# Side-chain replacements in a nanobody against a bacterial endonuclease

The surface this nanobody covers on its target, a bacterial endonuclease, spans a helix, a neighbouring strand with the loop leading into it, and the end of the chain. It mixes hydrophobic side chains with polar and positively charged ones. The structures and binding effects described here all come from computation, not experiment.

Target sequence: MYLYIVQSQKDFSFYIGTTERLMERLKEHNKGLSTFTRTKRPWILVYCEWYRSKTDCLKRERQLKKHKMGWRKIKERIKNSIMRG

Starting nanobody: QVKLQESGGGLVQPGESLTLSCAVSVRVSSFYSSGWYRQAPGKQREMVASIFFDGTTHYLDSVKGRFTVSRDNTKNTVKLQMNSLKPEDTAIYYCNAYLIRRGRVDHYWGQGTQVTVSS

Backbone model:
Amino acid sequence: MYLYIVQSQKDFSFYIGTTERLMERLKEHNKGLSTFTRTKRPWILVYCEWYRSKTDCLKRERQLKKHKMGWRKIKERIKNSIMRG
Amino acid sequence: QVKLQESGGGLVQPGESLTLSCAVSVRVSSFYSSGWYRQAPGKQREMVASIFFDGTTHYLDSVKGRFTVSRDNTKNTVKLQMNSLKPEDTAIYYCNAYLIRRGRVDHYWGQGTQVTVSS
Repeated sequence: MYLYIVQSQKDFSFYIGTTERLMERLKEHNKGLSTFTRTKRPWILVYCEWYRSKTDCLKRERQLKKHKMGWRKIKERIKNSIMRG
Repeated sequence: QVKLQESGGGLVQPGESLTLSCAVSVRVSSFYSSGWYRQAPGKQREMVASIFFDGTTHYLDSVKGRFTVSRDNTKNTVKLQMNSLKPEDTAIYYCNAYLIRRGRVDHYWGQGTQVTVSS
């Protein structure tokens, strides 16, 4: 299962999600099939992690959404993969 | 490695058309996404048009209906047809491409081509 982070190329904001099918989920976001991400299309993948355990992946997602430090450290590591807003 | 080279920029009058081309050194069908960004002096770079591997396209609101992004698998290029050009479209236009492989996102940029629409 993938934890993934995408960046809007419209306003450069980020979205964190999880999926078992990364490429299909990215396609869904950019086709407007997700209400939350539809208005800020297109979205580009900037980070992902793979977990064998679905439970571990969901834990990680919850951690990153709740604790600013974890997300801040990822942004520092991927500076060259993200666009400045 | 992957090389992107823009061409087709120039000076035009308002209402005229230009076609930008981006020659790529790998198969254009290999890109997850490719397209065009622009940057005017003193402004931030903005996405103008993009085309995804499945043919889905996205446009900046101010160019929608006037600009068309496409790819030519035979000539191995990404194109931007720009119709009804306005002075506000004056900028350096950059070709861009994204490759996703083995959990990695690689971004590629061309050197840019100047488009100037006289006021």

Residues are numbered sequentially along each chain, without an antibody numbering scheme. The nanobody's CDR1 and CDR2 loops meet the target helix carrying M23, L26, K27, N30 and K31. CDR2 also reaches target P42 and I44, CDR3 lies against target I44, L45 and S81, and the framework touches target Q9, P42, M83 and G85. Each mutant is built on the best design so far and compared with it.

## Y32V, S33K and D54E

Together, Y32V, S33K and D54E are expected to reduce affinity. In the starting design, Y32 packs against target M23 and L26, S33 grazes target I44, and D54 lies against target K27 while forming a salt bridge with K31. The mutant cannot be placed reliably. Valine's shorter reach or lysine's charge near a hydrophobic residue could be responsible.

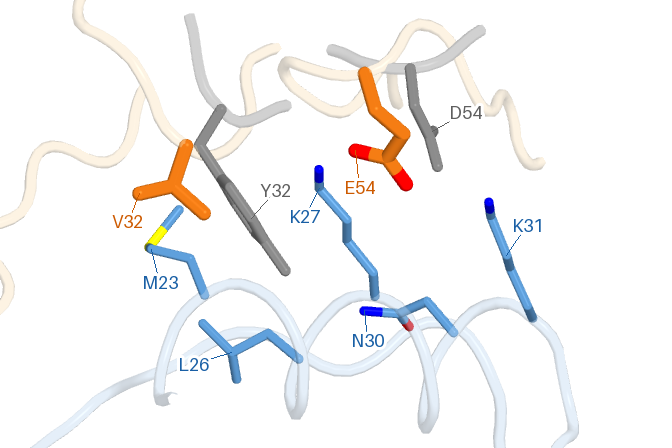
Y32V and D54E near target M23, L26, K27 and K31, with old side chains gray, new ones orange and target residues blue. These views use one predicted model apiece and draw its polar contacts as dashes; a bond that most other predictions lack is treated as absent in the text.

## Y32D, F52D and L99F

The combination of Y32D, F52D and L99F is also expected to reduce affinity, and its binding position is uncertain. L99 had no consistent target contact, whereas Y32 covered target M23 and L26, and F52 covered target N30, P42 and I44. Aspartate probably suits these largely nonpolar patches poorly, since burying a charge means stripping away its water.

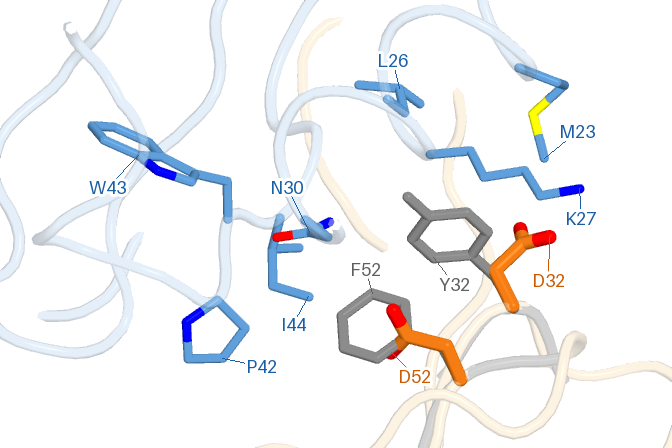
Y32D and F52D, overlaid on the earlier pose, near target M23, L26, N30, P42 and I44.

## V105S

V105S, in CDR3, is expected to leave affinity about the same. Valine rests against target L45, and serine is smaller and polar. Without a dependable model of the mutant complex, contacts cannot explain this tolerance. V105 stays.

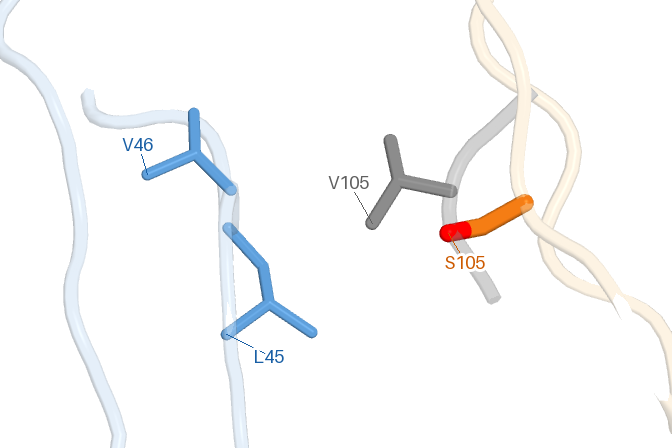
V105S, overlaid on the earlier pose, beside target L45 and V46.

## Y98L

Replacing Y98 with leucine is expected to reduce affinity. This CDR3 tyrosine lies against target I44. Leucine is hydrophobic too, so greasiness alone seems insufficient here, although the mutant's contacts are too uncertain to show why.

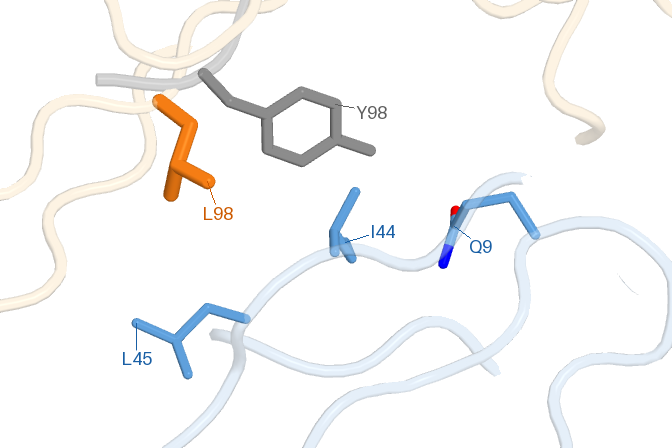
Y98L near target Q9, I44 and L45.

## Y32F, D54A and V105Q

Lower affinity is expected from Y32F, D54A and V105Q together. They remove the hydroxyl from the ring on target M23 and L26, delete the charge paired with target K31, and put a polar amide where valine met target L45. No reliable arrangement emerges, and the three effects cannot be separated.

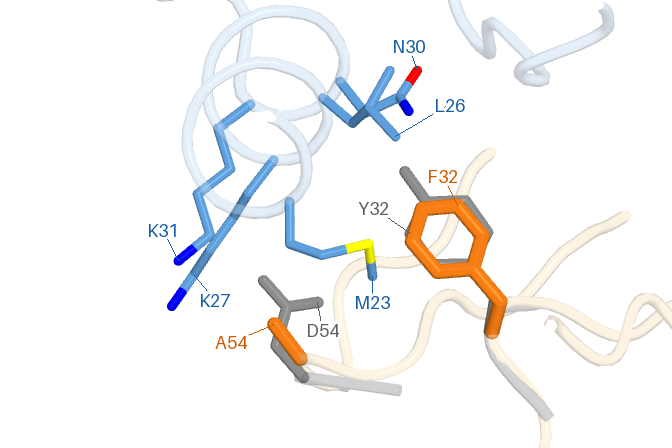
Y32F and D54A, overlaid on the earlier pose, near target M23, L26, K27 and K31.

## Y98D

Y98D is expected to reduce affinity. It exchanges the ring on target I44 for a short, charged side chain. An acid beside that hydrophobic residue may be costly, but the new contacts are unresolved.

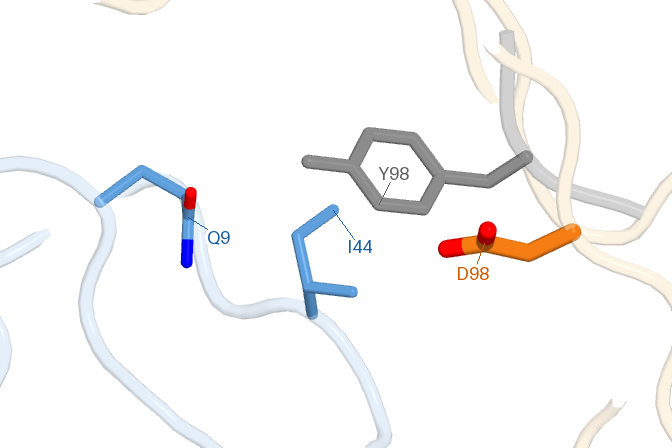
Y98D near target Q9 and I44.

## T56E

T56E, in CDR2, is expected to enhance affinity. Both threonine and glutamate only brush target N30 and K31, so direct contacts do not explain the gain. A negative charge near the lysine plausibly adds attraction even without a close pairing. E56 is carried forward.

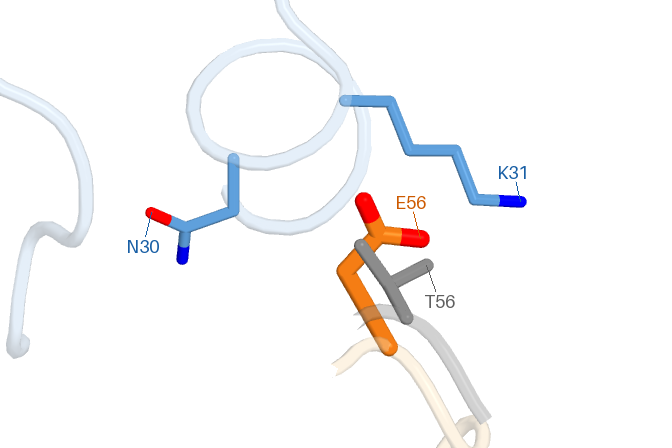
T56E beside target N30 and K31.

## Y32R

Y32R is expected to reduce affinity sharply. In the best design so far, Y32 sits among target M23, L26, I44 and L45, where helix meets strand. The arginine mutant has no trustworthy placement. A flexible, charged side chain is probably a poor substitute for a ring in this hydrophobic hollow.

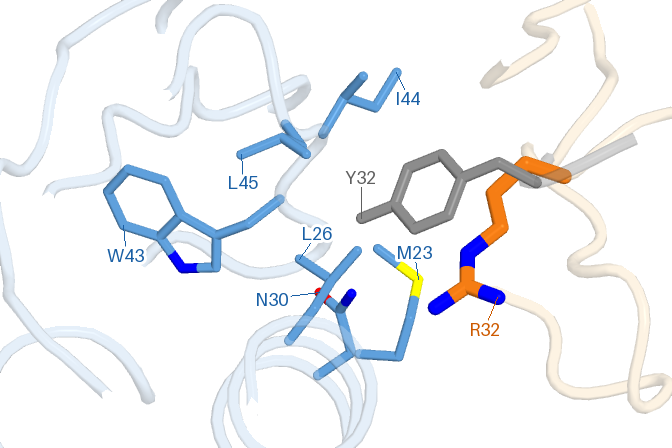
Y32R among target M23, L26, I44 and L45.

## Y32D, F52E and H58F

Combining Y32D, F52E and H58F is expected to reduce affinity greatly. Acids replace the rings at 32 and 52, which covered mostly nonpolar target surface. Phenylalanine also cannot make the hydrogen bond from H58 to the backbone of target N30. Any of these could contribute, and the mutant's position remains unsettled.

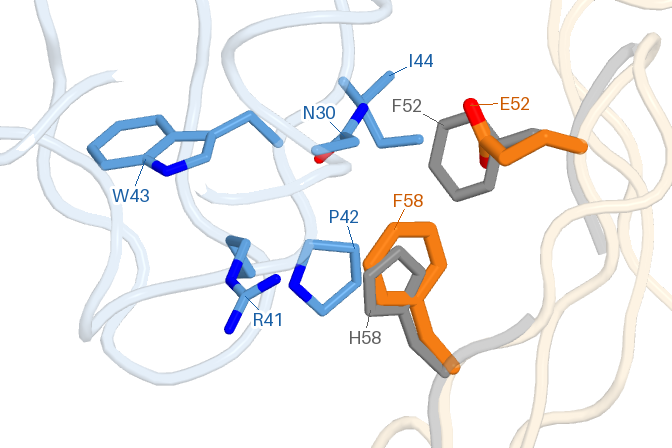
H58F and F52E, overlaid on the earlier pose, near target N30, R41, P42 and I44.

## S33Y

With S33Y, affinity is expected to rise. Serine scarcely reached target I44, while tyrosine packs against it. Neighbouring Y32 gains a hydrogen bond to the backbone of target L45 but leaves L26, and Q44 and H58 lose their hydrogen bonds to the backbone of target G85 and N30. Better coverage of the strand apparently outweighs these losses, and Y33 joins E56.

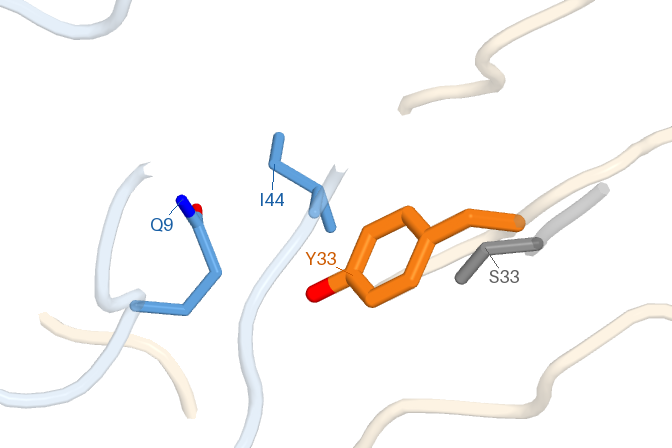
S33Y near target Q9 and I44.

## Y32F, Y33F and F53W

Y32F, Y33F and F53W together are expected to reduce affinity substantially. F33 still contacts target I44, and W53 touches target M23 as F53 did. F32 keeps target L45 and trades I44 for M23, but the hydrogen bond to the L45 backbone disappears. The missing hydroxyl at 32 is a plausible cause, though this mutant does not isolate it.

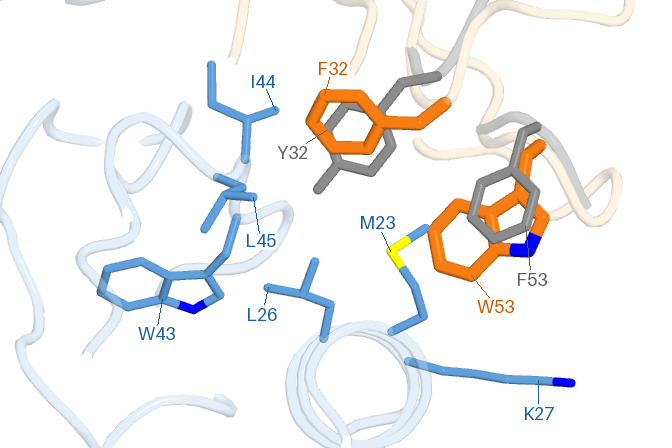
Y32F and F53W near target M23, K27, I44 and L45.

## F52V

F52V is expected to reduce affinity, although valine still touches target N30 and P42. Elsewhere, Y32 and Y33 pick up target L26 and Q9, while H58 loses target N30 and V105 loses target V46 and its backbone hydrogen bond to S81. The smaller side chain may fill the site less well and let the nanobody shift.

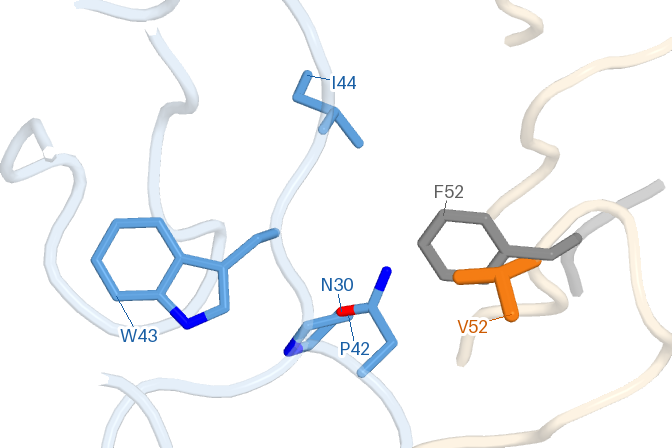
F52V near target N30, P42 and I44.

## F52D

For F52D alone, a steep fall in affinity is expected. The ring on target N30 and P42 is gone, and no convincing complex is found. The larger penalty than with valine suggests that charge adds to the cost of losing bulk.

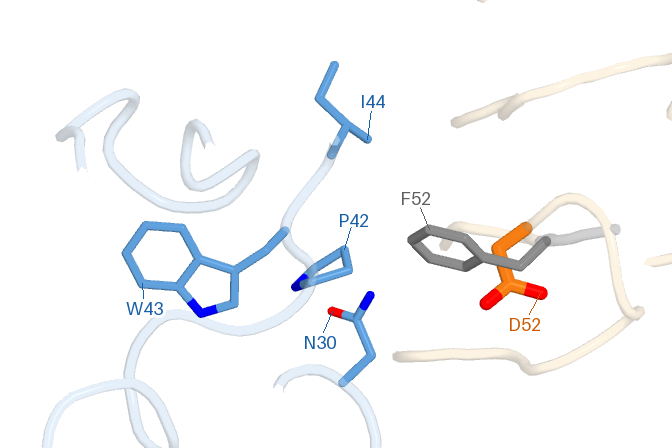
F52D near target N30, P42 and I44.

## F52Y, H58M and V105W

F52Y, H58M and V105W are jointly expected to reduce affinity markedly. F52 and H58 both lay against target N30 and P42. V105 touched target L45 and V46, with its backbone hydrogen-bonded to target S81. Tryptophan might crowd that spot, but with several changes and no clear placement, the cause stays open.

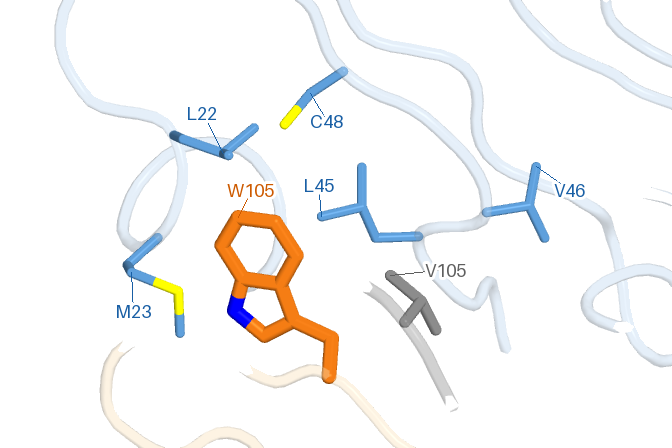
V105W near target M23, L45, V46 and C48.

## F53W, Y98G and V105T

Together, F53W, Y98G and V105T are expected to enhance affinity greatly. W53 keeps target M23 and extends to K27. T105 exchanges valine's packing for a hydrogen bond to the backbone of target L45, retaining its own backbone bond to target S81. G98 gives up the contact with target I44. Meanwhile, E56 forms a salt bridge with target K31, Y32 regains target L26, and I100 reaches target M23.

Leucine and aspartate at 98 were tested before Y33 covered target I44, so Y33 may have made the ring at 98 dispensable. W53 also appeared in a mutant with much lower predicted affinity. No single replacement can take the credit, and all three are carried forward.

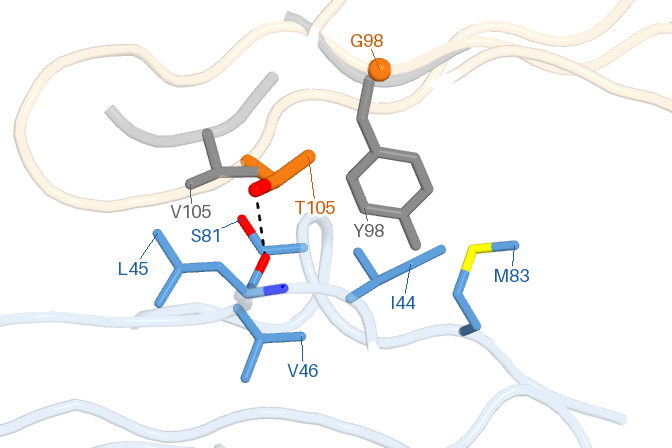
V105T and Y98G near target I44, L45, V46 and S81.

## D54K

The charge reversal D54K is expected to reduce affinity. Aspartate lay against target K27, whereas lysine makes no lasting contact. E56 also loses its salt bridge to target K31 and rests on N30 instead. Repulsion from the target's lysines is a likely explanation, so D54 stays.

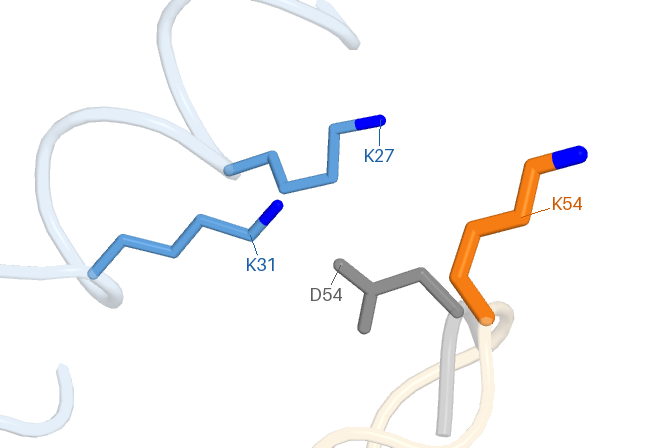
D54K near target K27 and K31.

## The resulting design

The best design overall carries S33Y, F53W, T56E, Y98G and V105T. Its interface is modelled with confidence, and its predicted affinity is far higher than that of the starting nanobody.

Final sequence: QVKLQESGGGLVQPGESLTLSCAVSVRVSSFYYSGWYRQAPGKQREMVASIFWDGETHYLDSVKGRFTVSRDNTKNTVKLQMNSLKPEDTAIYYCNAGLIRRGRTDHYWGQGTQVTVSS

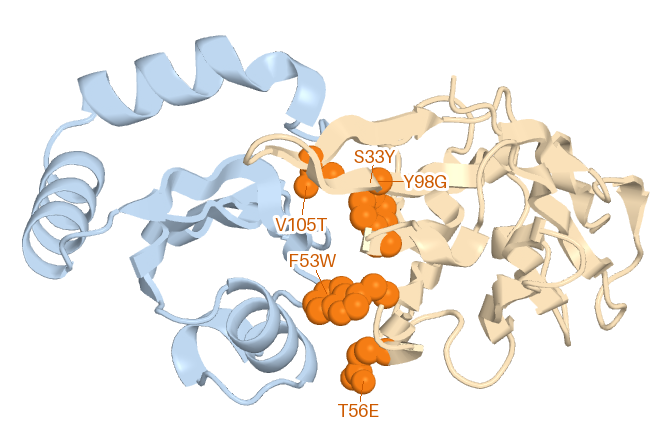
The whole final complex, with the target pale blue, the nanobody pale orange and the side chains that differ from the start as orange spheres.

## What this target wants from a binder

The predictions favor aromatic side chains over the target's hydrophobic centre. Y32 lies among target M23, L26, I44 and L45 and hydrogen-bonds to the L45 backbone, Y33 covers target I44, and F52 spans target P42 and I44. Near the target's K27 and K31, they favor acids at binder positions 54 and 56.

As a group, they also favor W53 against the helix, glycine at 98 and a small, hydrogen-bonding threonine at 105. Around this core, the model has H58 on target N30 and P42, CDR3 hydrogen-bonding to target C48, R77 and S81, and framework Y37 and W109 on target M83, though the individual value of these contacts is untested.

The predictions argue against charge at 32 or 52, a smaller side chain at 52, and lysine at 54. Leucine and aspartate at 98 were unfavorable in the starting design. Removing the hydroxyl of Y32 also looks risky, although that was only tried alongside other replacements.